# A nanobody against a ROXA-like winged helix protein

The target is a ROXA-like winged helix domain-containing protein from Burkholderiales.

Target sequence: MDRPGAIPAALQAFAREAVRRAVAGDEAVDRALGESLTEPKSNVWFDPSEAQDLMQGVRLDRRTRMLYDARHVFINGESFRAGGRDAALMRRLSDERVLTSRDLRHASAQALDLLQDWREAGWLHGR

Starting nanobody, numbered sequentially like the target: EVQLVESGGGLVQAGGSLRLSCVASGITLGRFTTAWYRQPPGNERDWVATIRGDRTKYADSVKGRFTVSRDNAKNTLYLQMNSLEPEDTATYYCWDNREQIWGQGTLVTVSS

Computed backbone of the complex, before any changes:
Amino acid sequence: MDRPGAIPAALQAFAREAVRRAVAGDEAVDRALGESLTEPKSNVWFDPSEAQDLMQGVRLDRRTRMLYDARHVFINGESFRAGGRDAALMRRLSDERVLTSRDLRHASAQALDLLQDWREAGWLHGR
Amino acid sequence: EVQLVESGGGLVQAGGSLRLSCVASGITLGRFTTAWYRQPPGNERDWVATIRGDRTKYADSVKGRFTVSRDNAKNTLYLQMNSLEPEDTATYYCWDNREQIWGQGTLVTVSS
């Protein structure tokens, strides 16, 4: 029989499970790892580039750290979701550190927008 | 869980103004590109405006009429739409480039 001042055990169990899911999510761990592994050193500076037409190709800045896993790309301590054909493009950039003009002509508008953001951050440059 | 929720749409007469809001939860806006897109009835989704930090970019069709801004304290992206034309009729969507997610959209109807 219930006591009116007692917290119901079921409510406590629900709260504990919600916290456990939030903390133990594999994606959150994967994101933290990739962000940590690509964090730039404290003495590294990136100079923003002027807006450029990227259609001649891009290359990562020498100081840029870029990695990926099954669901994300990580660049300079930041994580971005990437799927489908855009993921393949970003993985090529990570592995080769360059993309050709042909690669960029076939990139989605969203992928090109992301590359422009990284160029504005100084993380990559036009060729 | 990451979510973007748009609001502020409605019916407005040509020449009028509306301000759309996009409230983010599960992420903090302002570090990366967020954008407004719109989908006119029966058409593809078109880019409208982009904001990253304090830099903004606009589609030619809306330059001078629309302004994108962000309130960091409220974690909210805004689109101020002035001098509305019937061609601006669309469902407007917020887009987060980091998470590659869309909001549900808010309908704007501009009558002549």

All structures and outcomes here are computed predictions, and none has been tested by experiment.

## CDR1 and the target's D117

What does mutating T to R at nanobody position 33 do?

It is predicted to diminish binding sharply relative to the template, the best design so far. T33 in CDR1 hydrogen-bonds to the target's D117, whereas the arginine variant cannot be placed reliably. The charge suits aspartate, so size may be the obstacle.

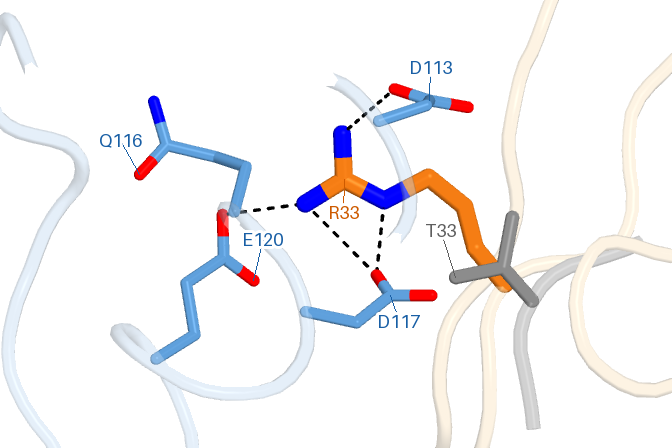
T to R at position 33 near target D113, D117 and E120, with the old side chain gray, the new one orange and target residues blue. Each close-up shows one of several predicted models, with close polar atoms joined by dashes; some don't hold up in repeat predictions, and the text doesn't count them.

How does T to I at position 33 fare?

Predicted binding is much weaker, and the docking is uncertain. Isoleucine branches like threonine but has no hydroxyl to offer the target's D117.

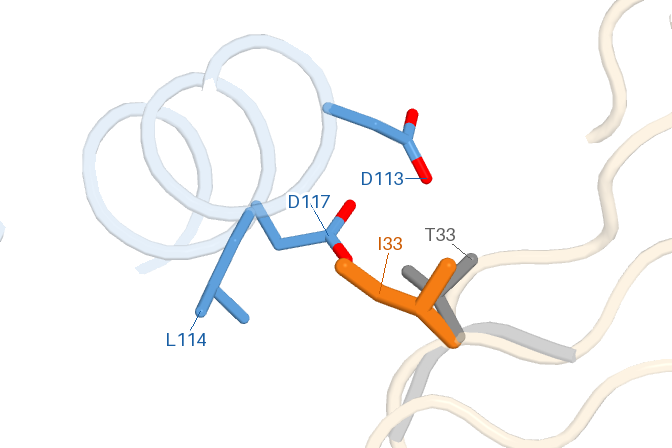
T to I at position 33, with target D113, L114 and D117.

## CDR3 and the target's strand

What follows from R to H at position 98 with E to K at position 99?

The pair is expected to hurt badly. In the template, CDR3's R98 forms a salt bridge with target E35, rests on F80 and hydrogen-bonds to the backbone of S79 and R81. E99 pairs with the target's R31, which lysine could repel. No dependable complex emerges, and the blame cannot be divided.

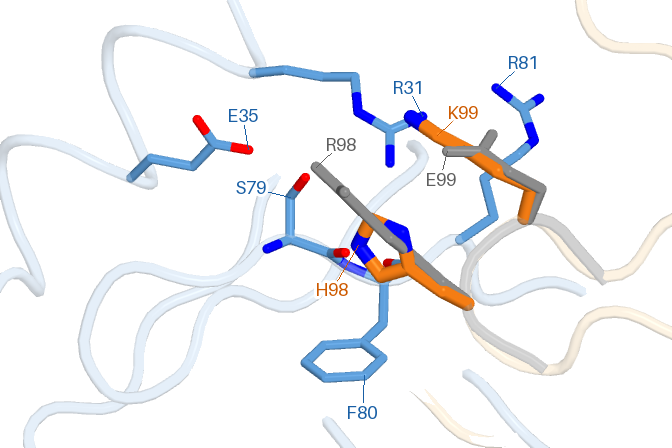
R to H at position 98 and E to K at position 99, with target R31, E35 and F80.

What about R to D at position 98?

This is far inferior by the score, with no trustworthy binding mode. Although R98 sits near the target's like-charged R31, aspartate gives up both the reach along F80 and the attraction to E35.

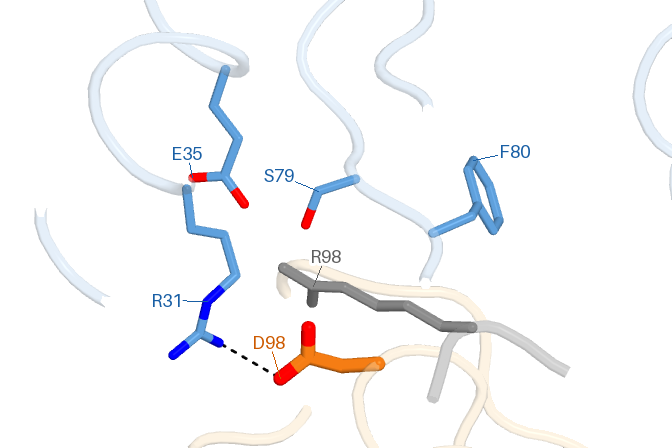
R to D at position 98, with target R31, E35, S79 and F80.

## Contacts across the CDR loops

How do T to S at position 33 and R to K at position 55 perform together?

Predicted binding is stronger, and this becomes the template. S33 hydrogen-bonds to target D117 through both side chain and backbone, while K55 in CDR2 keeps the salt bridge to E120. The nanobody's R52 and K57 gain salt bridges to D113, and R52 also meets Q116. The smaller serine may allow closer seating, but neither mutation is tested alone.

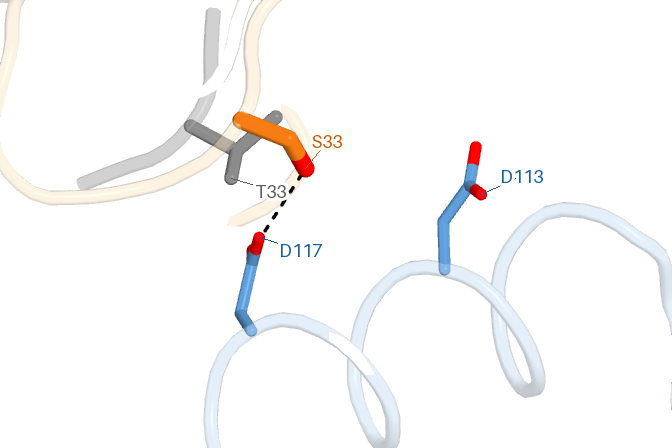
T to S at position 33, with target D113 and D117.

What happens with R to I at position 98?

The mutation is expected to hurt greatly and leaves the docking unresolved. R98 now pairs with target E78 and still lies against F80. Isoleucine might supply hydrophobic contact, but it cannot replace the salt bridge.

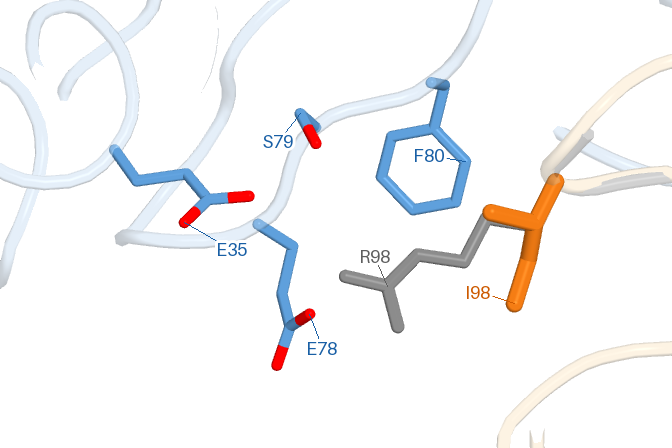
R to I at position 98, with target E78, S79 and F80.

What is the effect of S to N at position 33?

Predicted binding falls steeply. S33 makes two hydrogen bonds to target D117, while the asparagine variant finds no convincing fit. Polarity alone seems insufficient where space is tight.

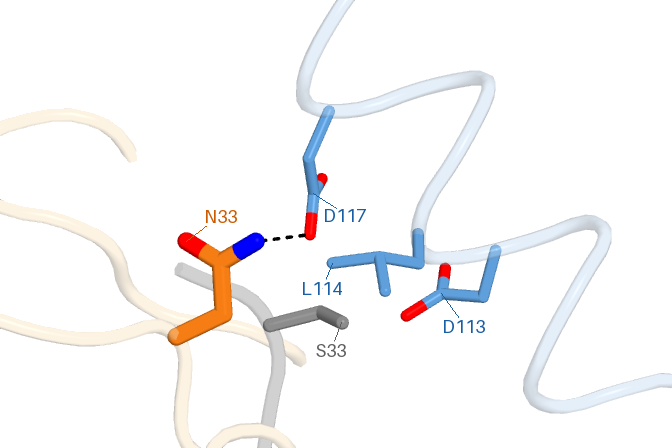
S to N at position 33, with target D113, L114 and D117.

How does E to H at position 99 compare?

It is much inferior by the score. E99 bridges two target arginines, R31 and R81. Histidine lacks the negative charge, which may be why the placement becomes unreliable.

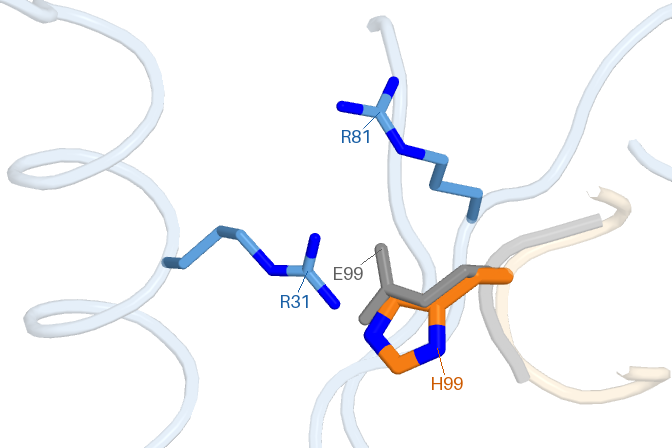
E to H at position 99, with target R31 and R81.

What comes of R to N at position 98 with E to W at position 99?

Together they are predicted to diminish binding severely, leaving no credible complex. Both charges disappear, and with them the means to pair with target E78, R31 and R81. Either mutation could be responsible.

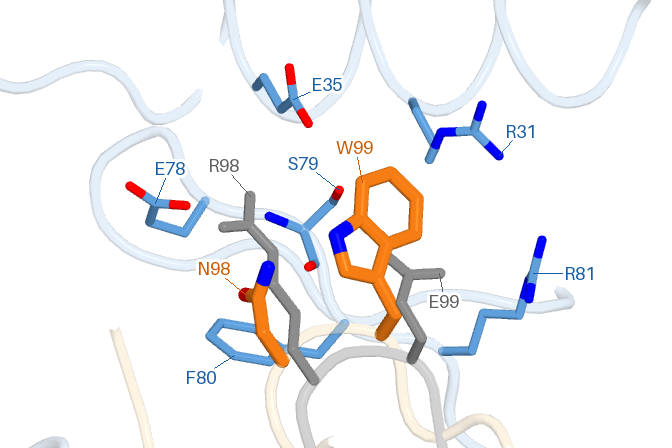
R to N at position 98 and E to W at position 99, with target R31, E78 and R81.

## CDR2 and the acidic helix

What does R to H at position 52 change?

Predicted binding is weaker. R52 forms salt bridges with target D113, D117 and E120, while the shorter, mostly neutral histidine hydrogen-bonds only to the last two. The nanobody's K55 and K57 lose their salt bridges and N97 loses a hydrogen bond, though E99 gains some contact with target R81.

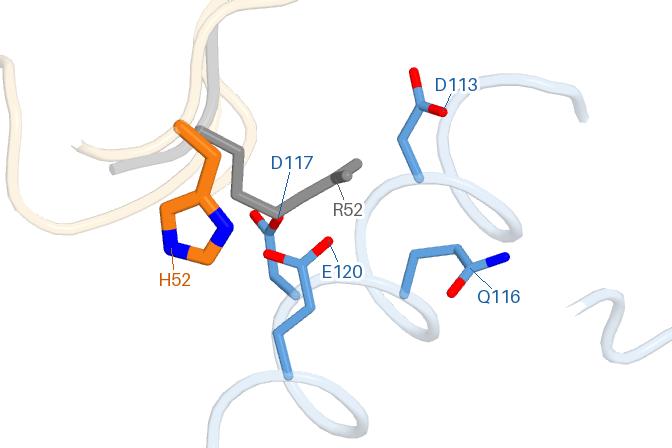
R to H at position 52, with target D113, Q116, D117 and E120.

Where does K to Y at position 57 lead?

It is predicted to boost binding greatly, and the variant becomes the template. K57's salt bridge to target D113 gives way to a tyrosine that leans on A51 and hydrogen-bonds to E120. The nanobody's Y37 also settles against target A109, and T50 against D113. The broader fit apparently outweighs the lost charge pair.

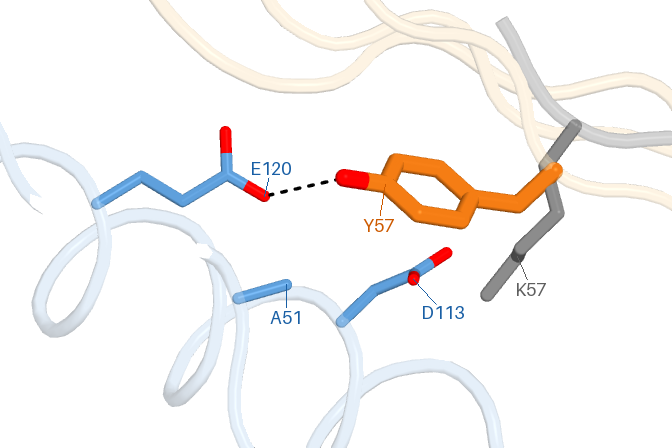
K to Y at position 57, with target A51, D113 and E120.

## CDR3 between strand and helix

What does this template make of R to K at position 98?

The step is expected to hurt. Lysine keeps the contacts with target E78, F80 and R81 and adds some with S79. However, it lies near the target's positive R31, and the nanobody's Y57 loses its hydrogen bond to E120. Charge seems to preserve the docking without fully replacing arginine.

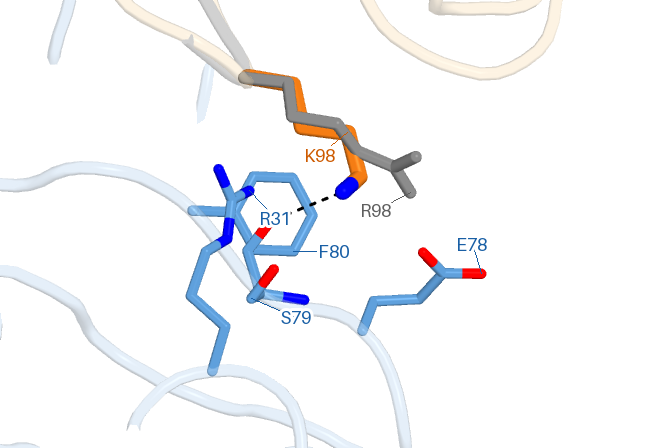
R to K at position 98, with target R31, E78, S79 and F80.

And E to L at position 99?

Predicted binding is far weaker, with the complex left in doubt. Like histidine, leucine cannot reproduce the salt bridges to target R31 and R81.

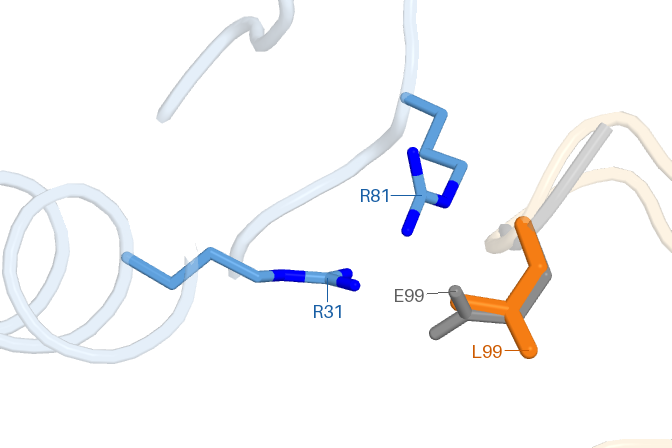
E to L at position 99, with target R31 and R81.

How does N to G at position 97 turn out?

It is superior by the score and is carried forward as the template. N97 hydrogen-bonds to the backbone of target Q110 and contacts L114, whereas glycine only grazes F80 and L114. Yet the nanobody's S33 and W95 gain contacts with D113, even as R52 loses its salt bridge to D117. Removing the side chain may let these neighbors settle against the helix.

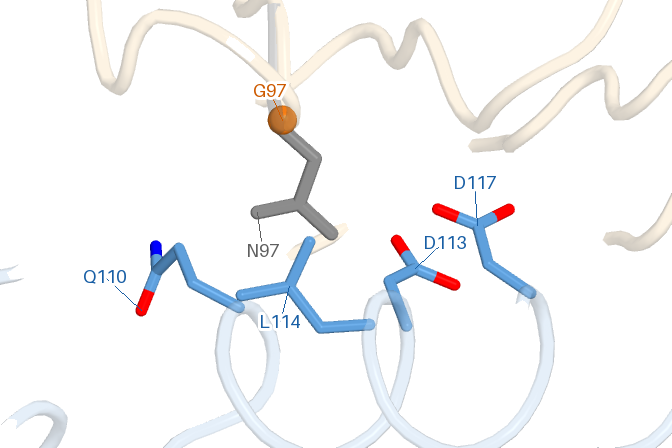
N to G at position 97, with target Q110, D113, L114 and D117.

## Around the target's D113 and D117

What results from R to T at position 52 with Q to S at position 100?

The combination is expected to hurt heavily and yields no reliable arrangement. Threonine cannot make R52's salt bridges to target D113 and E120, and serine shortens the CDR3 side chain resting on R81. Their separate effects are unknown.

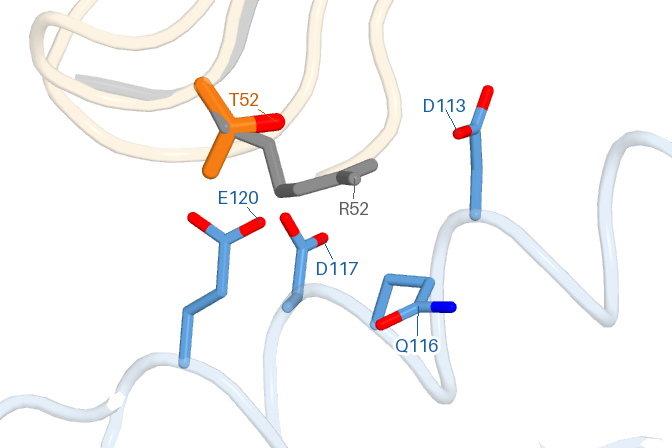
R to T at position 52, with target D113, Q116, D117 and E120.

What does G to R at position 97 bring?

Predicted binding drops sharply, and the docking becomes doubtful. Glycine only brushes target F80 and L114, so a long, charged side chain probably crowds this spot.

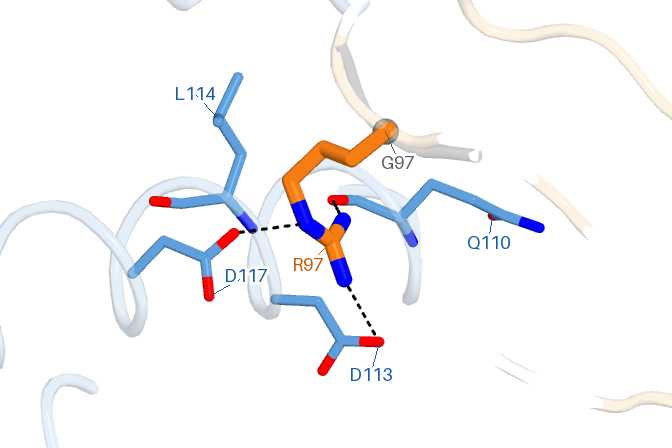
G to R at position 97, with target Q110, D113, L114 and D117.

How do S to K at position 33 and E to K at position 99 fare together?

They are far inferior by the score, with no dependable placement. One lysine replaces the small serine bonded to target D113 and D117, and the other puts positive charge where E99 pairs with R31 and R81. Either could plausibly disrupt the interface.

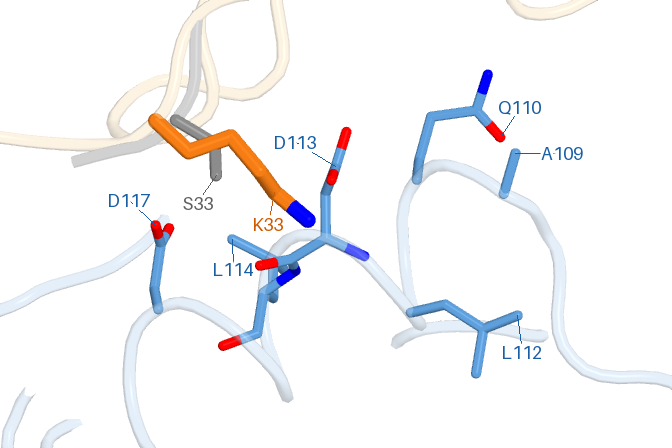
S to K at position 33, with target D113, L114 and D117.

What happens with R to S at position 52?

It is predicted to diminish binding markedly. A hydrogen bond to target D117 replaces the salt bridges to D113 and E120 and the packing along the helix. The nanobody's S33, Y37 and T50 also lose contacts, suggesting that R52 steadies the wider interface.

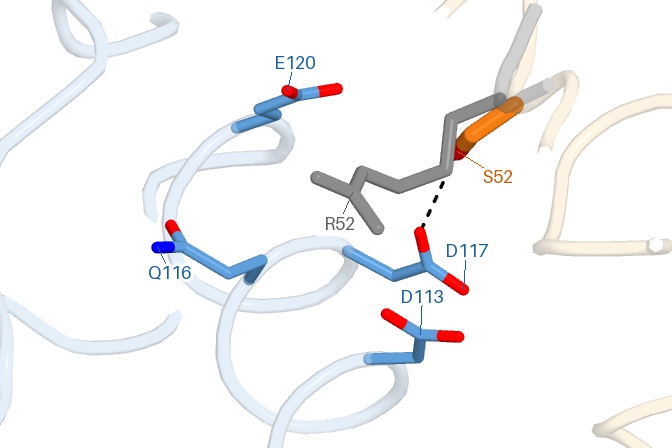
R to S at position 52, with target D113, Q116, D117 and E120.

## What the target wants

The best design overall carries T to S at position 33, R to K at position 55, K to Y at position 57 and N to G at position 97. Its interface is modelled with confidence, and predicted binding is much stronger than at the start.

Final sequence: EVQLVESGGGLVQAGGSLRLSCVASGITLGRFSTAWYRQPPGNERDWVATIRGDKTYYADSVKGRFTVSRDNAKNTLYLQMNSLEPEDTATYYCWDGREQIWGQGTLVTVSS

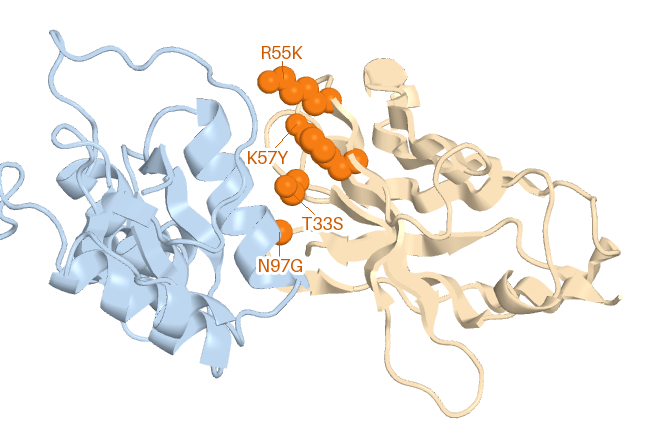
The final complex, with the target pale blue, the nanobody pale orange and side chains that differ from the start as orange spheres.

Along the target's acidic helix, the predictions favor a long, positive arginine at nanobody position 52 for D113 and E120, and a small serine at 33 for D113 and D117. They favor tyrosine at 57, spanning target A51 and E120, and glycine at 97. K55, adopted together with S33, ends up paired with target E50.

On the strand side, they favor arginine at 98 for target E78 and F80, and glutamate at 99 for target R31 and R81. The nanobody's R31, F32, Y37, T50, W95 and W102 also make contacts, but are never varied.

The predictions argue against bulk at 33 or 97, a shorter side chain at 52, and loss of the charge at 98 or 99. Even lysine at 98 falls short of arginine.